Biochemist: The target is an HD domain-containing phosphohydrolase from Legionellaceae, possibly just one domain of it. The site is a largely helical surface with adjoining loops, and the binder is a nanobody, numbered sequentially along its chain.

Target: MTSQIDLNKQLKIDKRLLQQSFLDTILAFSDFVESRDSYTAGHQKRVALLSLNIATRANITNPHCLSAIYYGALIHDIGKIAIPMEYLVTPRRLTMNEYEIMKTHVAVGNKIIEHMDFPWDIKSVVFQHHERMDGSGYPNGLKGDEITIPARIVAIADVYEAMSTNRPYRNVISQETILKHLEEGKGTLFDANYVDCLYQCLTELRDIYEMNPNFRPFDPFIS

Starting binder: QVQLQESGGGLVQAGGSLRLSCAASGSSVEDNIVTWYRQAPGKQREWVATMLPFDITKYASSVEGRFTLSRDNAKNTVYLQMNSLKPEDTAVYYCNLFQFTEDYWGQGTQVTVSS

The predicted pose of the binder on its target:
């Protein structure tokens, strides 16, 4: 006869194994999305790195919110698995129809995860990371506080990472041009508080690179 | 079962240094949030420093510049290097690991800084 103590011990073991398997699965999905081509290699990890740096400068200390930002950023582009490769890597401006196809990665991403019960709000990151504070974003045109804090932070980090990372043939977008774009969109496209937090990160990260030239695996500033 | 073992506390003169260790078992320190708190007698528990993924660190203003977090993933351990210690740093120091939705706590280690 199994004692109540033995049943309780087994339930705790089973819970722990399920939790670890779930975390491992999120990390595996992140790696899987990035394995499709060399142009996206490291993108989601660099967005997660930058998003956590923004969050710390914004004094976000709630570990549920930090987990939503971290895991949300790691998987935010999961819907790109359904986007034809040529649109992911095209060296030219997308046509209006091609751009509409590209925008579907948020809806596809949501569909992939919609039936999963996450303990942190990463669904909002997957669905909202292309929303903009003035309602000009997609897919729903959400405005201001309708966009969750993790999604607002990831949106800024995603734009910065995309602009600062080259395709093999594209010209490097200068840091000056990137910062001008962010400043022009501050308070309209992007949450002004988190743009300011990004500026703080860039100053500190730049100082690290200048003092430590061997820093490597999550350097969003190498072209 | 996640367990945290703190060590490295003790008695030290003002201006001295100590290094606290938080060794974890049953969970990884690499992709989880590890936080140091401290509690002086008769006071509420106070946040000291947090280690996030990617070795991102944040410190309370009262310890910034004096305390440094580091992580050894091979030993599954987070360290708090405490330099230039002051009598007001005297407290029991607690390690917290946040994994999934749960907080795990160590037993605490006493740090006493004599003037």
């Amino acid at each position: 006869m199994t004692s109540q103590i033995d049943l309780n011990k087994q339930l705790k073991i089973d819970k722990r194994l399920l939790q670890q398997s779930f975390l491992d699965t999120i990390l595996a999905f992140s790696d899987f999305v990035e394995s499709r081509d060399s142009y996206t290699a490291g993108h989601q990890k660099r967005v997660a790195l930058l998003s956590l740096n923004i969050a710390t400068r914004a004094n976000i200390t709630n570990p549920h919110c930090l987990s939503a930002i971290y895991y949300g950023a790691l998987i935010h582009d999961i819907g790109k698995i359904a986007i034809p490769m040529e649109y992911l890597v095209t060296p030219r401006r997308l046509t209006m129809n091609e751009y509409e196809i590209m925008k579907t990665h948020v809806a596809v991403g949501n569909k992939i995860i919609e039936h999963m019960d996450f303990p942190w709000d990463i669904k909002s990151v997957v669905f909202q990371h292309h929303e903009r504070m003035d309602g000009s974003g997609y897919p729903n045109g959400l405005k201001g506080d309708e966009i969750t804090i993790p999604a607002r932070i990831v949106a800024i980090a995603d734009v910065y990472e995309a602009m600062s990372t080259n395709r093999p043939y594209r010209n490097v977008i200068s840091q000056e041009t990137i910062l001008k774009h962010l400043e022009e969109g501050k308070g309209t496209l992007f949450d002004a508080n988190y743009v300011d937090c990004l500026y703080q990160c860039l100053t500190e990260l730049r100082d690290i690179y200048e003092m430590n030239p061997n820093f490597r695996p999550f350097d969003p500033f190498i072209s | 079962q996640v367990q945290l073992q703190e060590s490295g506390g003790g008695l030290v003169q003002a201006g001295g240094s100590l290094r606290l260790s938080c060794a974890a078992s049953g969970s990884s320190v690499e992709d989880n949030i590890v936080t140091w708190y401290r509690q002086a007698p008769g006071k509420q528990r106070e946040w000291v420093a947090t280690m996030l993924p990617f070795d991102i660190t944040k410190y309370a203003s009262s310890v910034e510049g004096r305390f440094t977090l580091s992580r050894d993933n091979a030993k599954n351990t987070v360290y708090l290097q405490m330099n230039s210690l002051k009598p007001e740093d005297t407290a029991v120091y607690y390690c917290n690991l946040f994994q999934f939705t749960e907080d795990y706590w160590g037993q605490g280690t006493q740090v006493t800084v004599s003037s």

How does the starting design sit?

Structural biologist: All structures and outcomes here are computed, not measured, so real binding may differ. The binder's CDR2 sets Pro53, Phe54 and Ile56 against a patch formed by target Leu49, Leu52 and Tyr70. In CDR3, Phe100 reaches target Leu23, Pro119 and Trp120. This design is our reference until a better candidate replaces it.

Biochemist: What does L52I do?

Structural biologist: Predicted affinity falls sharply. Binder Leu52 rests on target Leu66, whereas the isoleucine candidate has no reliable pose. Branching nearer the backbone may fit poorly here.

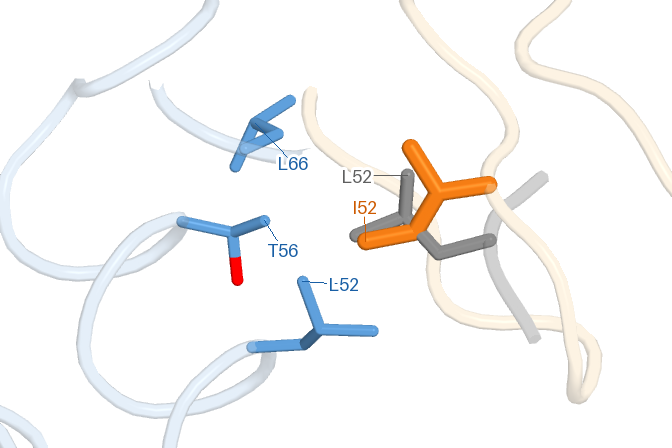
L52I, with the old side chain gray, the new one orange, and target Leu52, Thr56 and Leu66 blue. Only one of the repeated predictions is pictured each time, with dashes for its possible hydrogen bonds; the text counts only contacts that most of the models share.

Biochemist: And I33M, in CDR1?

Structural biologist: It is computed to be unfavorable. Methionine keeps isoleucine's contacts with target Pro63 and Leu66 and adds Ser67. However, binder Asp31 loses its hydrogen bond to target Tyr70, and binder Leu52 leaves target Leu66. The longer chain may displace its neighbors.

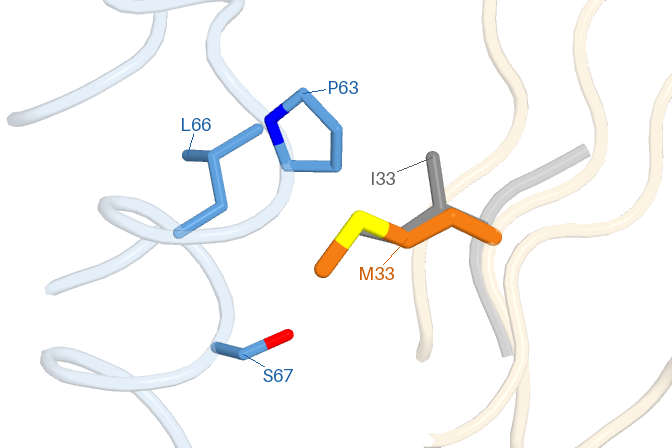
I33M beside target Pro63, Leu66 and Ser67.

Biochemist: What about D31Y, P53A and F100Y together?

Structural biologist: This is expected to be a much weaker binder. It alters two residues touching target Tyr70 and adds a hydroxyl to the ring against target Leu23 and Trp120. Its placement is uncertain, and no single mutation can be blamed.

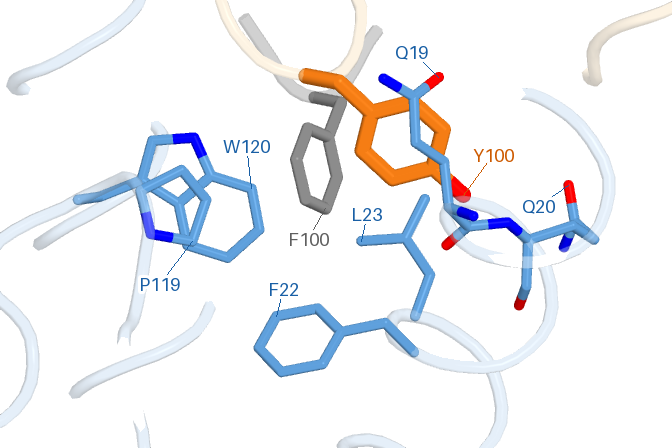
F100Y overlaid on the reference pose, near target Gln19, Leu23, Pro119 and Trp120.

Biochemist: How does K58Q fare?

Structural biologist: Predicted affinity rises, making this the reference. Like lysine, this CDR2 glutamine lies against target Thr56, but it also hydrogen-bonds to the backbone of target Ile60. Binder framework residue Trp47 now meets target Thr61. A neutral amide seems to suit this loop's edge.

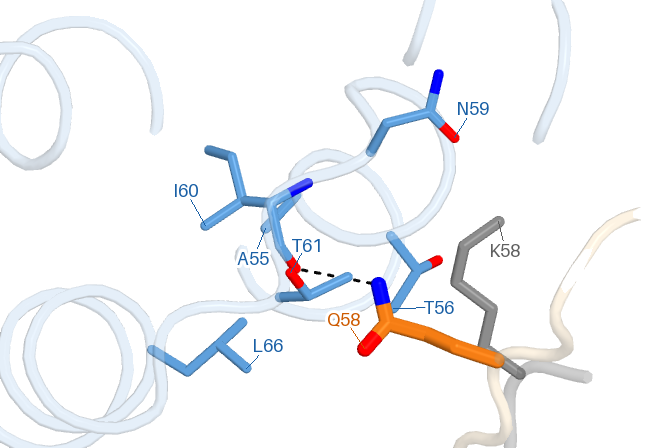
K58Q with target Thr56, Ile60 and Thr61.

Biochemist: What happens with F54S?

Structural biologist: Predicted affinity decreases. The phenylalanine touches target Ala48, Leu49, Leu52, Tyr70 and Phe215, while serine only grazes Leu49. Binder Leu52 and Pro53 lose their packing too, suggesting that the ring anchors CDR2 in this hydrophobic patch.

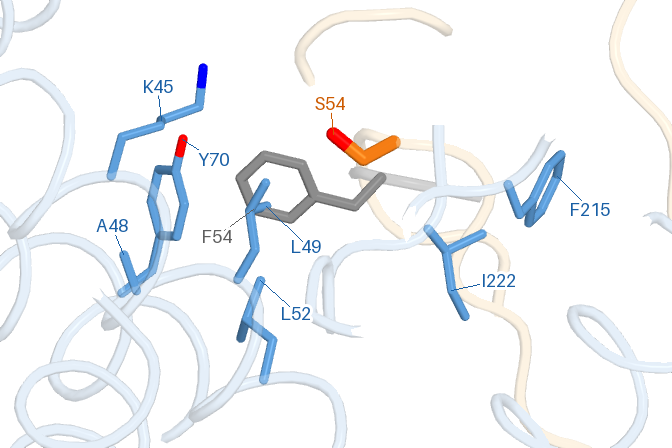
F54S among target Ala48, Leu49, Leu52, Tyr70 and Phe215.

Biochemist: And I56L with F98K and T101Y?

Structural biologist: The combination is computed to be strongly unfavorable, with no dependable pose. In the reference, binder Ile56 covers target Leu49 and Leu52, while binder Phe98 and Thr101 both meet target His64. Added charge or bulk could disturb that fit.

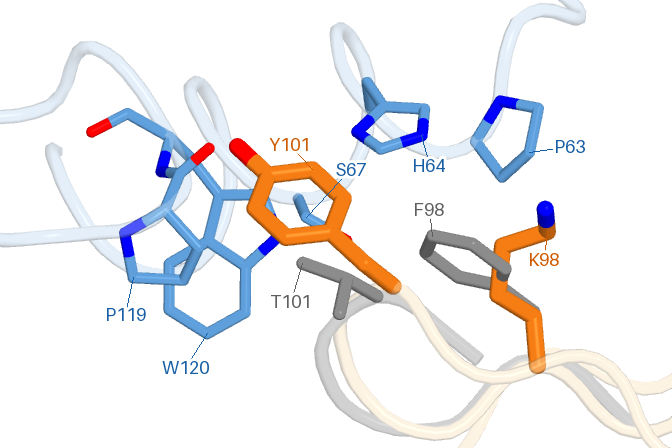
T101Y and F98K overlaid on the reference pose, near target Pro63, His64 and Pro119.

Biochemist: What of I33P, P53T and F100L?

Structural biologist: Predicted affinity falls steeply. The original residues pack against target Pro63, Tyr70 and Trp120, respectively, so all three CDRs change at once. The new contacts are too uncertain to identify a cause.

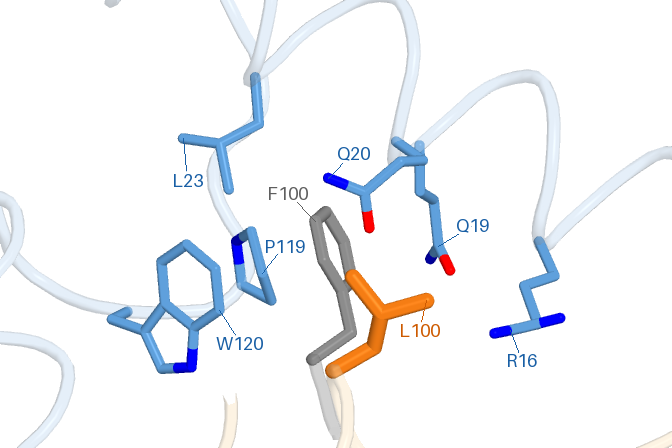
F100L overlaid on the reference pose, beside target Leu23, Pro119 and Trp120.

Biochemist: What does Q58L give?

Structural biologist: It is expected to be a far weaker binder, and it cannot be placed reliably. Leucine's side chain cannot make glutamine's hydrogen bond to target Ile60, and a hydrocarbon may sit badly beside polar backbone.

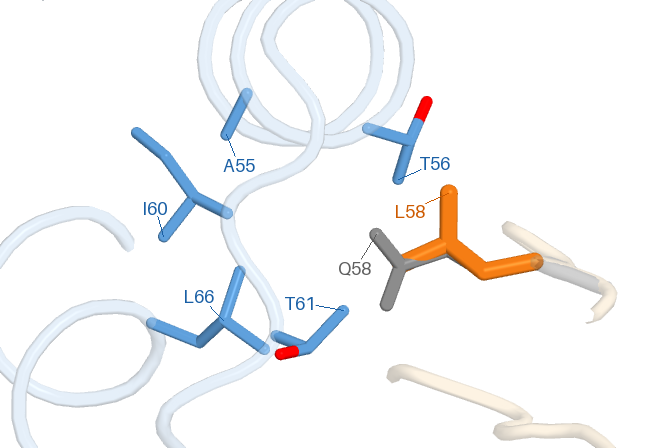
Q58L overlaid on the reference pose, with target Thr56, Ile60 and Thr61.

Biochemist: And I56T?

Structural biologist: Predicted affinity is about unchanged, so the reference stays. Threonine gives up packing against target Leu49 and Thr56, keeps target Leu52 and Asn53, and hydrogen-bonds to that asparagine. The polar gain may offset the lost packing.

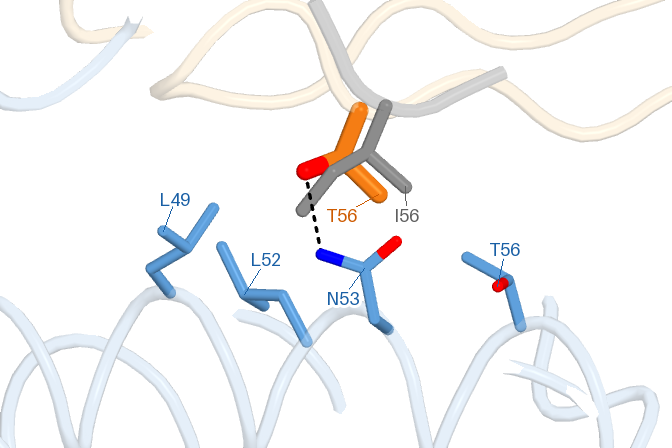
I56T against target Leu49, Leu52, Asn53 and Thr56.

Biochemist: How about I33V, P53E and F98L?

Structural biologist: Predicted affinity decreases greatly, and no convincing pose emerges. Binder Ile33 and Phe98, which share target Pro63, both shrink, while a charge replaces the proline against target Leu52 and Tyr70. Any of these could contribute.

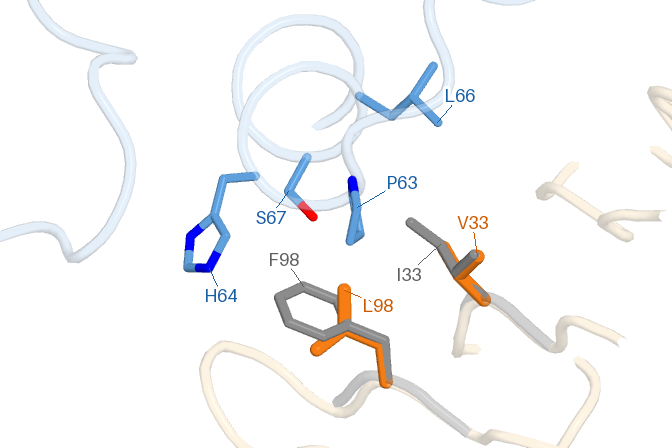
F98L and I33V overlaid on the reference pose, near target Pro63, His64 and Leu66.

Biochemist: And I33V with I56G and F100R?

Structural biologist: That candidate is computed to be highly unfavorable, and its pose is unresolved. Besides the trim at binder position 33, glycine removes a side chain lying on target Leu49, and arginine brings charge where phenylalanine meets target Leu23 and Trp120. Lost hydrophobic packing is a plausible cause.

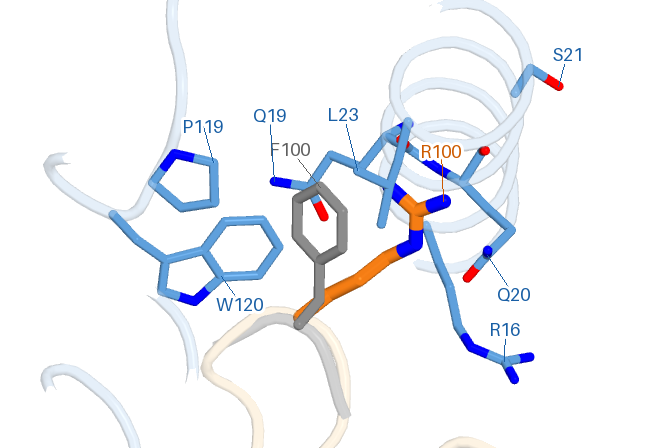
F100R overlaid on the reference pose, with target Gln19, Leu23, Pro119 and Trp120.

Biochemist: What comes of D31N, Q99F and D103E?

Structural biologist: Predicted affinity increases, and all three join K58Q in the reference. Binder Gln99 only brushes target Arg16 and Gln20, but Phe99 packs against both, plus Gln19 and Leu23. Binder Gln58 also gains a hydrogen bond to target Thr56. Binder position 31 stays marginal, and 103 has no steady contact either way. A ring covering more helix is an attractive explanation, but no candidate isolates it.

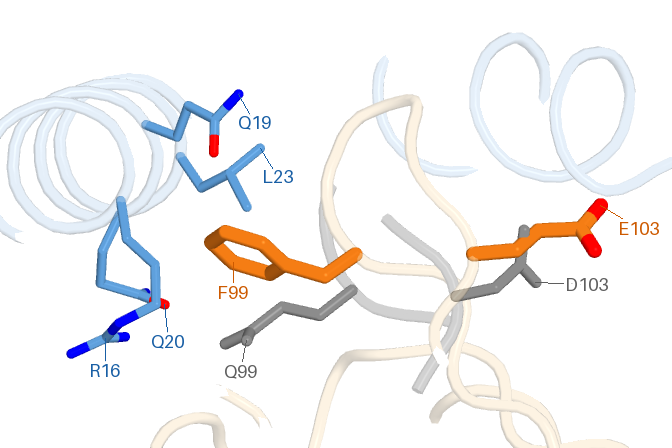
Q99F and D103E, with target Arg16, Gln19, Gln20 and Leu23.

Biochemist: What about I33L, P53A and F54A?

Structural biologist: Predicted affinity falls a long way. Binder Leu33 retains target Pro63 and Leu66, but Ala53 keeps only target Tyr70, and Ala54 only target Leu49. Uncovering the hydrophobic patch probably matters, consistent with F54S.

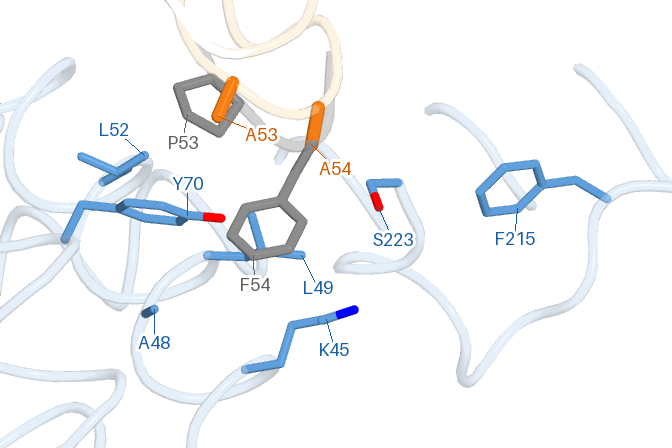
F54A and P53A facing target Leu49, Leu52, Tyr70 and Phe215.

Biochemist: And F54Y, I56D and T57V?

Structural biologist: A much weaker binder is expected, with no trustworthy pose. Binder Thr57 hardly reaches target Thr56, but Phe54 and Ile56 both cover target Leu49 and Leu52. Burying a hydroxyl or carboxylate there could be costly.

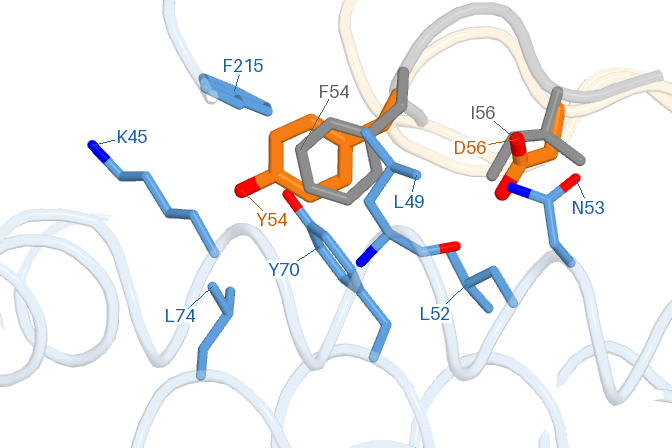
F54Y and I56D overlaid on the reference pose, near target Leu49, Leu52, Asn53 and Tyr70.

Biochemist: What does I33S do?

Structural biologist: Predicted affinity decreases sharply. Isoleucine sits on target Pro63 and Leu66, whereas serine makes no lasting contact. It is probably too small and polar for that surface.

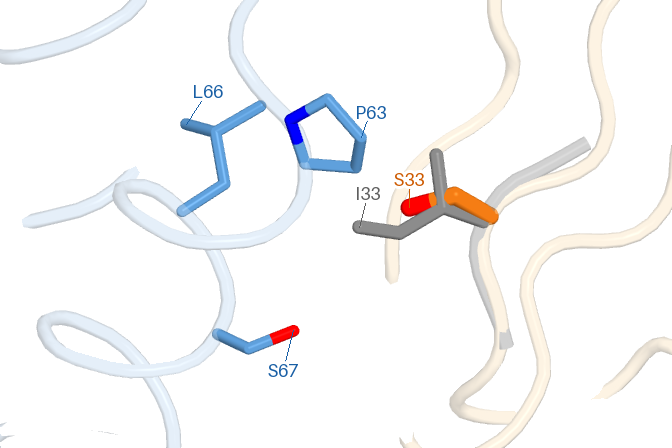
I33S near target Pro63, Leu66 and Ser67.

Biochemist: How does S27R, in CDR1, fare?

Structural biologist: It is computed to be roughly neutral and is not kept. Serine skims target Arg16, while arginine hydrogen-bonds to target Gln20 and forms a salt bridge with target Asp24. However, binder Gly26 and Phe99 both lose target Arg16, so gains and losses may cancel.

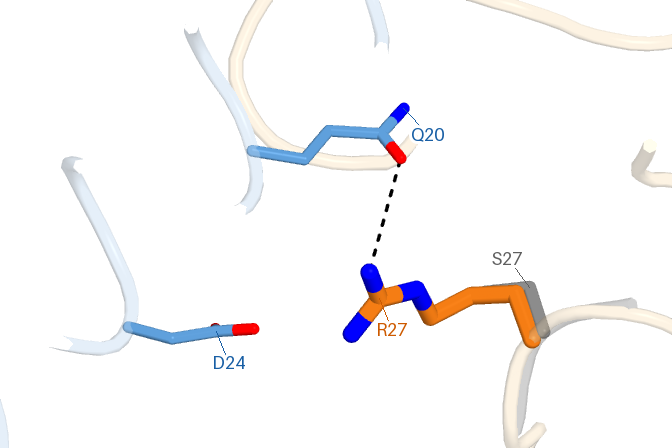
S27R with target Gln20 and Asp24, the old binder overlaid on the new pose.

Biochemist: And S28T, I56V and Q58N?

Structural biologist: Predicted affinity holds about level, and the reference stands. Binder position 28 still has no steady contact. Valine keeps target Leu52 and Asn53 but loses Leu49. Asparagine touches target Thr56 without glutamine's hydrogen bonds. The contacts don't readily explain why these losses cost so little.

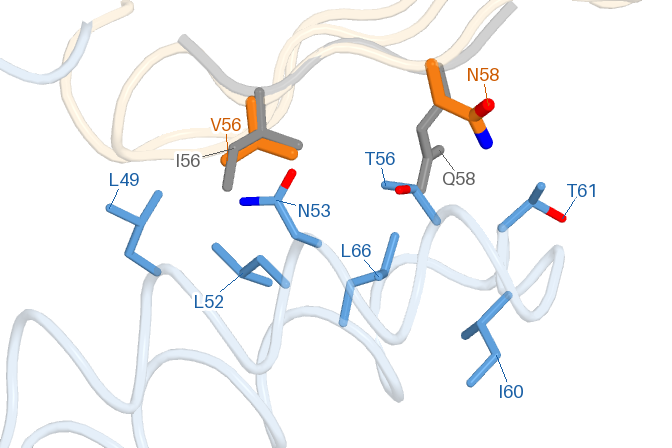
I56V and Q58N with target Leu52, Asn53, Thr56 and Ile60.

Biochemist: Which design is best overall?

Structural biologist: The one carrying D31N, K58Q, Q99F and D103E. Its predicted affinity is far above the start's, and its interface is modelled with confidence.

Final binder: QVQLQESGGGLVQAGGSLRLSCAASGSSVENNIVTWYRQAPGKQREWVATMLPFDITQYASSVEGRFTLSRDNAKNTVYLQMNSLKPEDTAVYYCNLFFFTEEYWGQGTQVTVSS

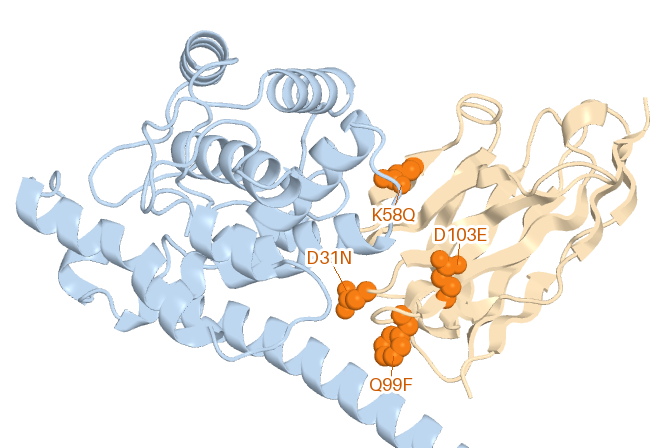
The final complex, with the target pale blue, the binder pale orange and the mutated side chains as orange spheres.

Biochemist: So what does this target want from a binder?

Structural biologist: The predictions favor closely fitted hydrophobic side chains: binder Phe54 in the patch around target Leu49 and Tyr70, and binder Ile33 and Leu52 on target Leu66. They also favor keeping binder Pro53, Phe98 and Phe100, and having Phe99 against the helix bearing target Gln19, though that evidence comes from combined mutations.

At binder position 58, a neutral amide is preferred to lysine or leucine, while position 56 tolerates isoleucine, threonine and apparently valine. The predictions discourage shrinking Phe54, reshaping binder Ile33 or Leu52, and replacing several hydrophobic anchors at once. An extra salt bridge need not help when existing contacts are lost along with it.